# Fitting a minibinder to a DUF3343 surface

How do you cover a greasy patch while satisfying the charged and polar groups around it? That was the problem posed by this site on a DUF3343 domain-containing protein from a Bacilli bacterium. Target residues I15, I19, L34, I35 and P36 offered hydrocarbon surface, while E22, K23, R33, R39 and H47 called for polar partners. Every structure and binding outcome here came from computation, not experiment.

The target sequence: MHSESLKLLITFPTISDAIALEKYCHLHNIPGRLIPTPRKYSSGCGHAWCTELDYREDIIQLMDKYQIDYDGIYEYI

The starting 88-residue binder: SFKDMSPKELEEAKRRVIRAMRERYEEAKRILREYLPPEDAEEAISHLRQAYEALVKVVLEDDEQDPEDILERFLDYVEDLLEMSLNQ

Folding the sequences together gives this model.
């Protein structure tokens, strides 16, 4: 843990995309949780995946492998 | 493990999980409507409903996922939604 608790946030076009990422993260033991999209980020699907910054590359590889669409990837507090 | 469950045991687990999800979903809707202005409550409920319906569908249709894991993730989502909505 760092003194600043920045997280990785992924937003999606549809809840189906968010659920797909959640599934494969769980199956691959990549920690994270589905949360409501914080109001600071764009509208659209109101669901986001939140995890530790260290998993950024793992998440990108999973989304590419399973063809999961996303809207954005952010650092979030 | 859930993969060792008989078909009957799995069906019973799914029913129990869906009941628990529904009870929490209905409770969360009541809380949101009680503590938020109507417009804000209905916006939060729209997100809640989408998550609820999607995860119930996963319980019913995705045999690769343990129903108990889905319940835990839904309960966590509800807790986050309530905290984010009520704490402005």
């Amino acid at each position: 843990m760092h003194s600043e608790s920045l997280k990785l946030l992924i937003t999606f076009p549809t809840i189906s995309d968010a659920i797909a990422l959640e599934k494969y993260c769980h199956l691959h033991n990549i920690p994270g949780r589905l949360i409501p999209t914080p109001r600071k980020y764009s509208s659209g699907c109101g669901h986001a995946w939140c995890t530790e910054l260290d998993y950024r590359e793992d998440i990108i590889q999973l989304m590419d492998k399973y063809q999961i669409d996303y809207d954005g990837i952010y650092e979030y507090i | 493990s859930f993969k060792d469950m008989s078909p009957k045991e799995l069906e019973e687990a799914k029913r129990r999980v869906i009941r628990a999800m529904r009870e929490r979903y209905e409770e969360a809707k009541r809380i949101l409507r009680e503590y938020l202005p109507p417009e804000d409550a209905e916006e939060a409920i729209s997100h809640l409903r989408q998550a609820y319906e999607a995860l119930v569908k996963v319980v019913l249709e995705d045999d690769e996922q343990d129903p108990e894991d889905i319940l835990e993730r839904f309960l966590d989502y509800v807790e986050d939604l309530l905290e984010m909505s009520l704490n402005q």

The binder met the target with its second and third helices and the loop between them. Each variant was built on the best design so far and compared with it. Mutations always refer to the binder.

## The two helices and their connecting loop

We began with I45V, and predicted binding was essentially unchanged. Neither isoleucine nor the smaller valine kept in touch with the target from this spot on helix 2, so the starting design stayed.

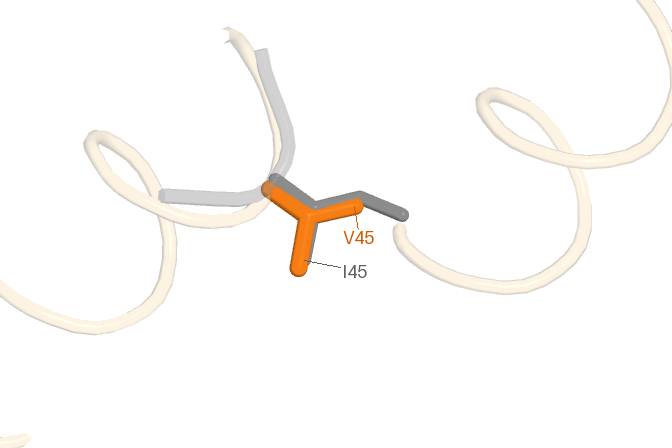
I45V, with no target residue near enough to draw; close-ups show old side chains in gray, new ones in orange and target residues in blue. In every panel, a dashed line is a polar contact in that particular model; the text counts only contacts that most of the models share.

The combination H47S/D80S/M84F was predicted to diminish binding. On helix 2, S47 kept a backbone hydrogen bond to target H47 but no longer rested on G46. On helix 3, S80 traded a salt bridge with target R33 for a hydrogen bond and let go of I35, while F84 held target P38 but lost P36. Thinner packing may explain the decline, though no single mutation could be blamed.

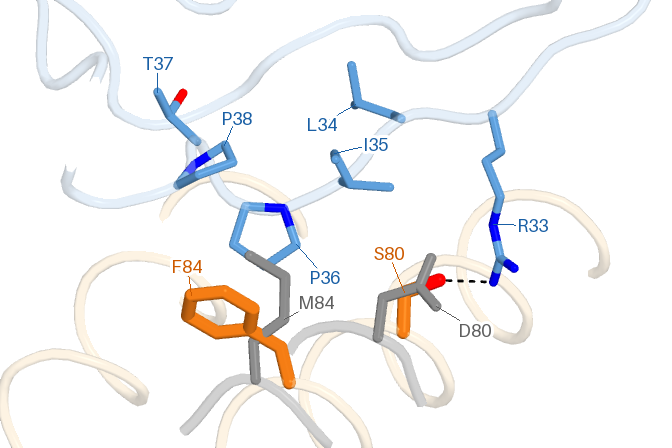
D80S and M84F beside target residues R33 to P38.

With Q65Y, the modelled interaction got much weaker. Tyrosine lay against target K23, as glutamine had, but neighboring binder E64 lost its packing and salt bridge with that lysine, and binder D80 slipped off I35. The ring may have been too bulky for this loop.

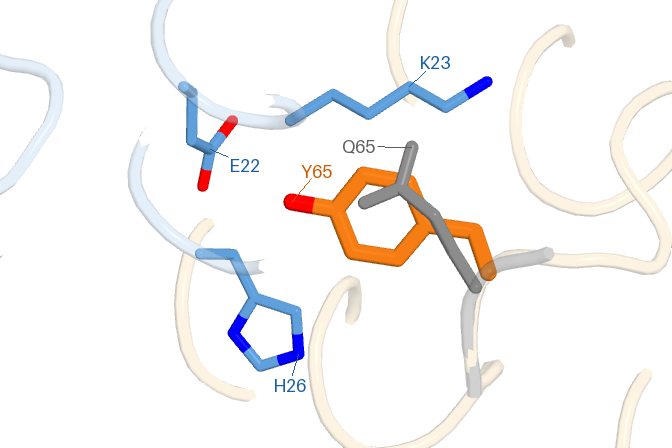
Q65Y near target E22, K23 and H26.

Next came R33E, in the binder's first helix, which left predicted binding about the same. Neither residue engaged the target, so even a charge reversal had little to act on.

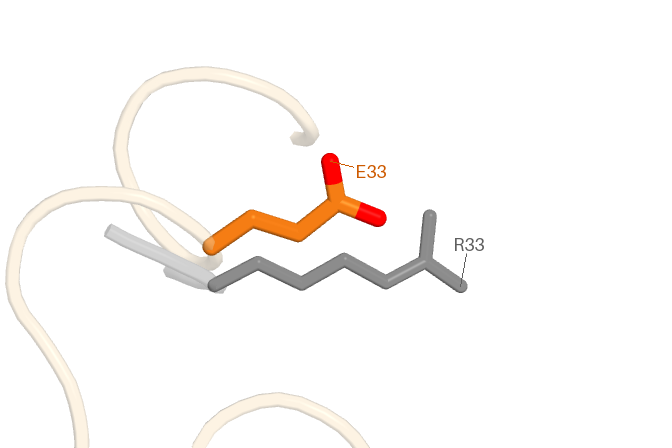
Binder mutation R33E, with no target residue close enough to draw.

Q50F was expected to reduce affinity sharply. Glutamine on helix 2 had nestled against target H47, whereas phenylalanine only grazed H47 and I15. Binder E64 and D80 also lost their packing against K23 and I35, suggesting that the rigid ring disturbed how the binder sat.

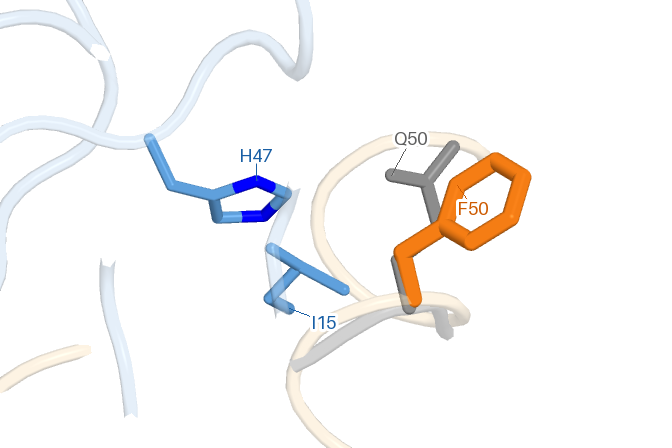
Q50F with target I15 and H47.

Back in the loop, Q65N was strongly disfavored by the calculation. Glutamine had leaned on target K23, but with asparagine the complex could not be modelled reliably. The amide was retained, so one missing methylene may have mattered for reach or loop shape.

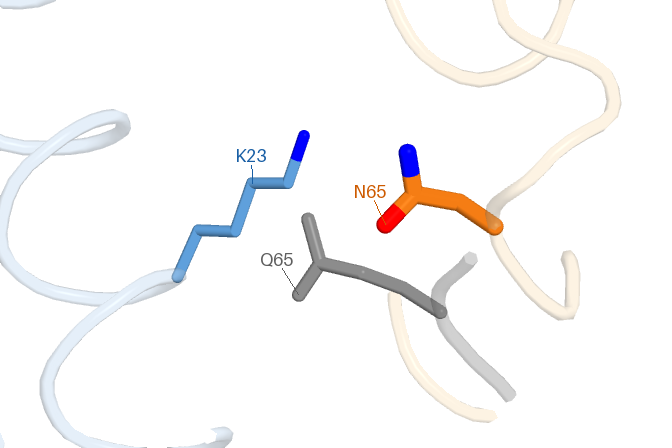
Q65N beside target K23.

For E43A/L55F/D69E, predicted binding was greatly reduced. A43 gave up the salt bridge to target R39, and E69 lost the hydrogen bond and packing that aspartate had made with H26. F55 kept target I19 and added L34, but elsewhere the binder's packing on K23 and P38 thinned. The blame could not be divided, and the starting design still stood.

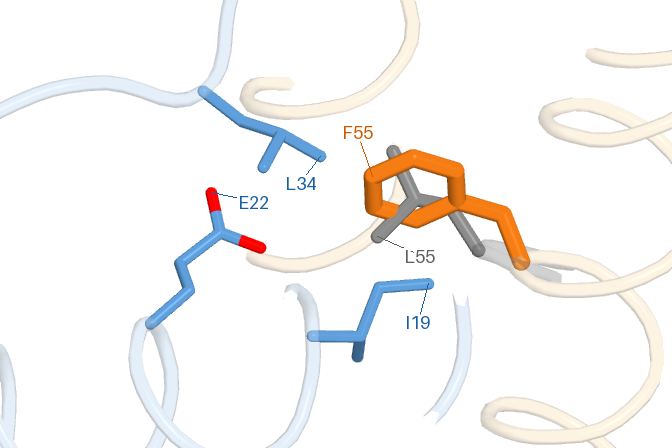
L55F among target I19, E22 and L34.

## The contacts with target E22 and R39

R73S was predicted to boost binding. Arginine on helix 3 had lain against target E22 and formed a salt bridge, and serine made a hydrogen bond instead. Binder Q50 switched from packing to hydrogen bonding with target H47, while binder H47 and D69 lost their hydrogen bonds. These contacts did not clearly explain the gain, though a smaller residue may have let the helices settle differently. This became the best design so far.

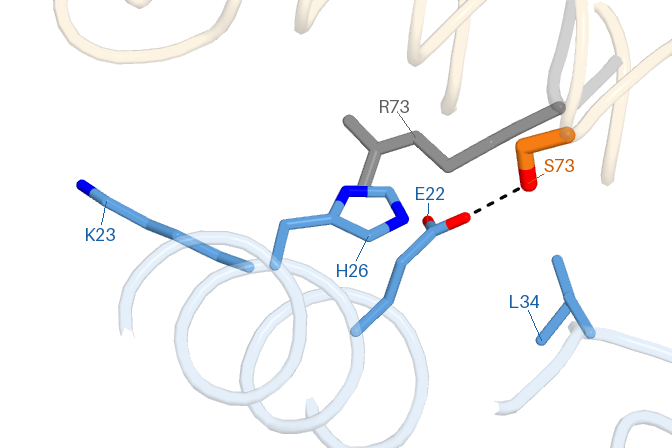
R73S with target E22, K23, H26 and L34.

E43N made little difference to the modelled interaction. Asparagine dropped the helix 2 salt bridge with target R39 and put nothing in its place. Ion pairs at an interface's edge compete with water, which may be why this one seemed dispensable. E43 stayed.

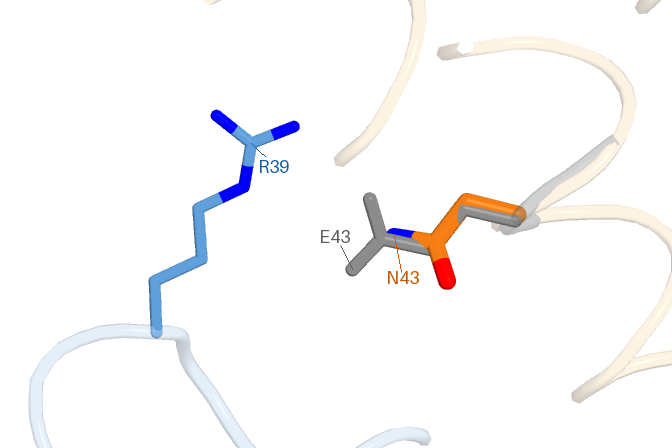
E43N near target R39.

## The patch around target H47

Predicted binding held steady with H47Y. The binder's histidine had by now been only brushing target C45, G46 and H47, and tyrosine sat more firmly against G46 and H47. The added contact brought no clear benefit, and it was not kept.

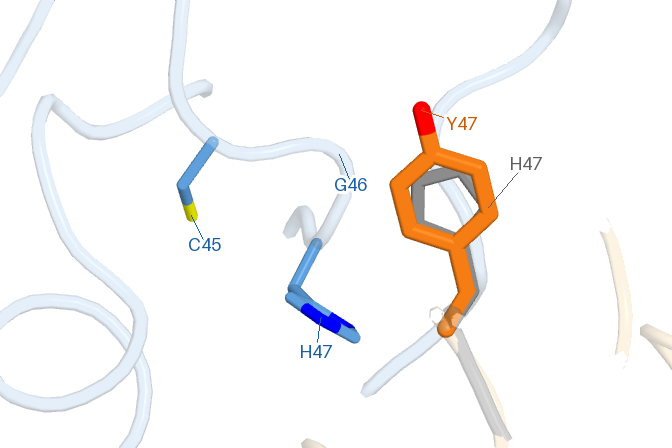
Binder mutation H47Y facing target C45, G46 and H47.

Y77M was predicted to diminish binding severely. From helix 3, tyrosine had spanned target L34, I35 and P36 while both touching and hydrogen bonding to H47. With methionine, no dependable binding arrangement emerged. A flexible chain apparently could not replace a broad ring tipped with a hydroxyl.

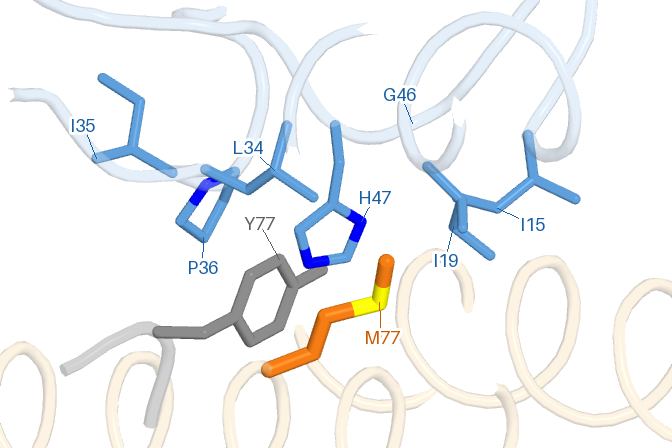
Y77M amid target I15, I19, L34, I35, P36, G46 and H47.

A51M was expected to enhance affinity. Alanine on helix 2 had scarcely reached target I15 and H47, but methionine pressed against both and extended to L34. Binder H47 also settled against target H47. The longer nonpolar chain probably filled vacant space, and it joined R73S in the best design so far.

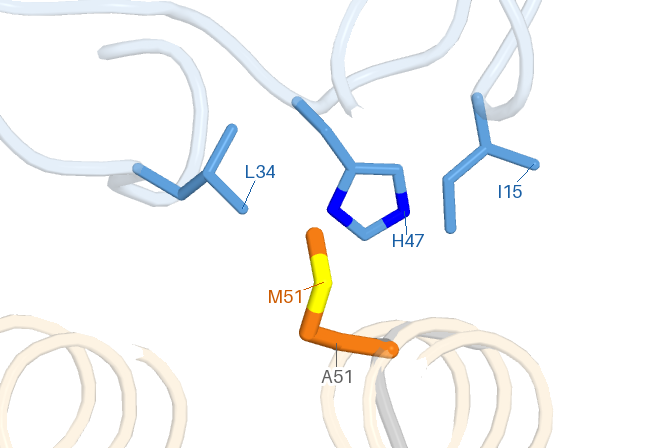
A51M with target I15, L34 and H47.

Next door, Q50Y made the modelled interaction far weaker. Tyrosine made contact with target I15 and H47 but gave up glutamine's hydrogen bond to H47. Both aromatics tried here had now fared badly, suggesting a need for a slimmer polar side chain.

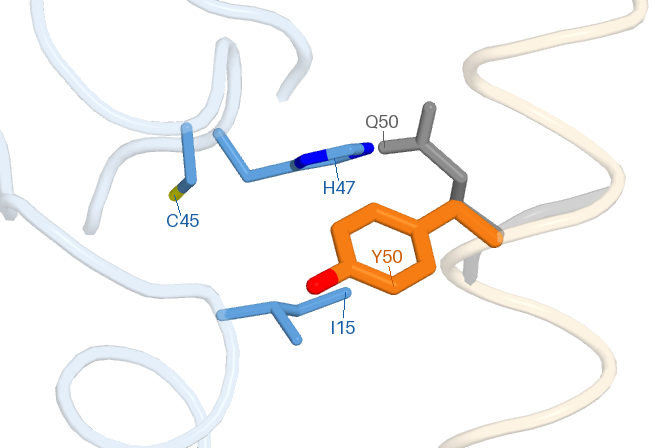
Q50Y near target I15, C45 and H47.

## Along the target's strands and across the interface

The calculation favored H47L/D80S/E83Y. L47 covered target G46 as well as H47. S80 replaced the salt bridge to target R33 with a hydrogen bond and stayed against I35, while binder E79 took up a salt bridge with that arginine. Y83 reached target H2, where glutamate had found no lasting partner. Broader coverage may have helped, but no mutation earned individual credit, and D80S had also appeared in a losing combination. All three were carried forward.

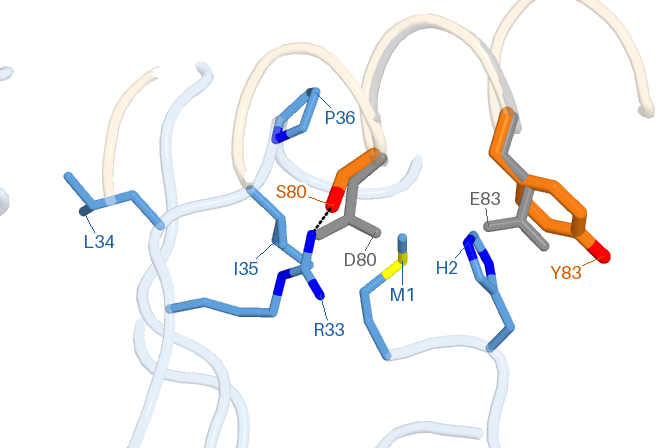
D80S and E83Y with target M1, H2 and R33 to P36.

L81M was expected to leave affinity much as it was. Methionine rested on target P36 just as leucine had, and a new salt bridge from binder D76 to target R33 brought no evident advantage. Leucine remained.

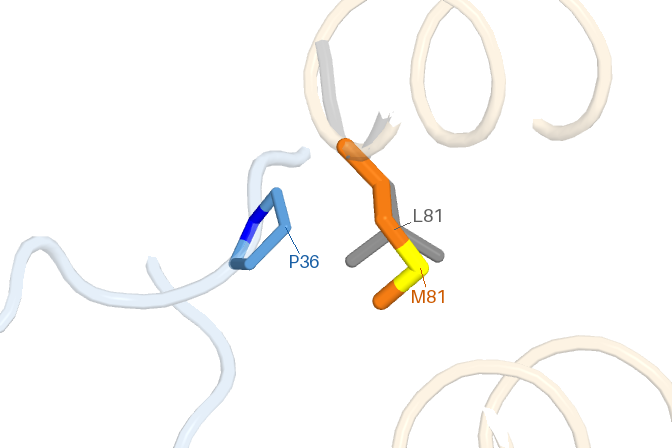
L81M beside target P36.

For L47M/Q65M/L81M, predicted binding was likewise about unchanged. M47 and M81 preserved the leucines' contacts, and M65 touched target H26 as well as K23. Methionine resembles glutamine in length and flexibility, perhaps explaining why the loop accepted it in this combination. None was adopted.

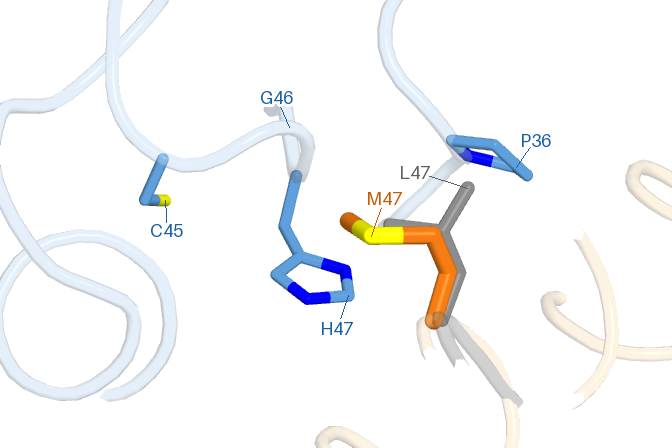
L47M with target P36, C45, G46 and H47.

M51E was expected to reduce affinity drastically. Methionine had been tucked among target I15, L34 and H47, and with glutamate the binder could not be placed with any certainty. Burying a carboxylate against hydrocarbon would carry a heavy cost in lost hydration, a likely explanation.

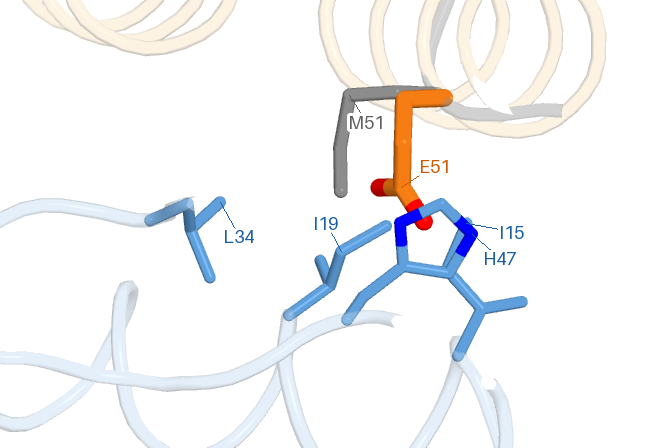
M51E laid onto the earlier design's pose, with target I15, I19, L34 and H47.

The calculation heavily disfavored Q50R/M51W/Q65L. R50 lost the hydrogen bond to target H47 and merely skimmed I15 and C45. W51 added target I19 to methionine's partners, and L65 added L27. Binder V58 and D69 gained contacts too, but A54, L55 and D76 lost their packing against target I15, I19 and R33. Tryptophan may have crowded out its neighbors, although this variant could not isolate the cause.

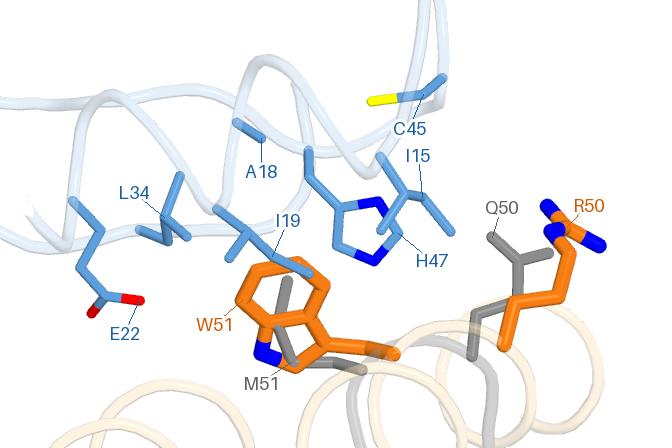
M51W and Q50R with target I15, I19, L34, C45 and H47.

With S80M, the modelled interaction was neither clearly stronger nor weaker. Methionine kept target I35 and added P36, but the hydrogen bond to target R33 disappeared, as did binder D76's packing there. Gains and losses seemed to cancel, so serine stayed.

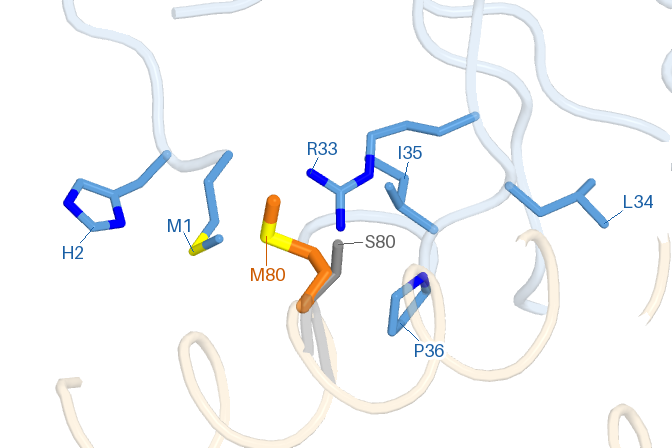
S80M with target M1, H2 and R33 to P36.

## What this surface asks of a binder

The best design overall carried H47L, A51M, R73S, D80S and E83Y. Its predicted binding was greatly improved over the start, and its interface was modelled with confidence.

The final sequence: SFKDMSPKELEEAKRRVIRAMRERYEEAKRILREYLPPEDAEEAISLLRQMYEALVKVVLEDDEQDPEDILESFLDYVESLLYMSLNQ

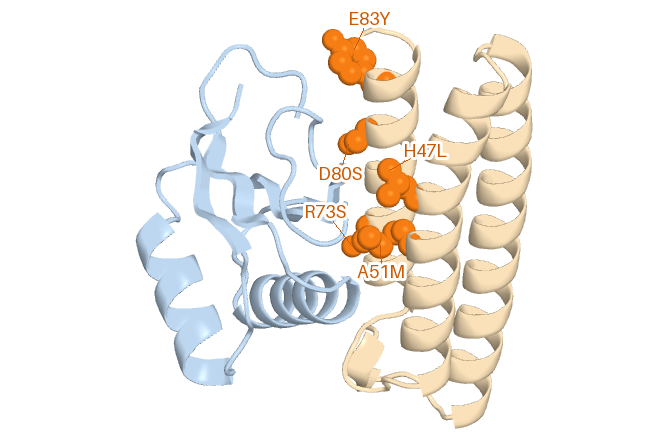
The whole final complex, with the target in pale blue, the binder in pale orange and side chains that differ from the start as orange spheres.

At the center, the predictions favored binder Y77 across target L34 to P36 with a hydrogen bond to H47, a flexible nonpolar M51 against I15, L34 and H47, and Q50 as a polar partner for H47. Binder A54, L55, L81 and M84 extended the nonpolar cover over target I15, I19, P36 and P38.

Around the rim, they favored a small polar S73 at target E22 and a long, unbranched residue such as Q65 at K23, beside the acidic binder residues D62 and E64. L47, S80 and Y83 were favored as a set, while positions 43, 47, 80 and 81 each tolerated an alternative.

The calculations argued against aromatics at binder position 50, a negative charge at 51, tyrosine or asparagine at 65, and giving up the ring of Y77. They also counseled against collecting contacts for their own sake, since larger side chains repeatedly touched more of the target without improving predicted binding.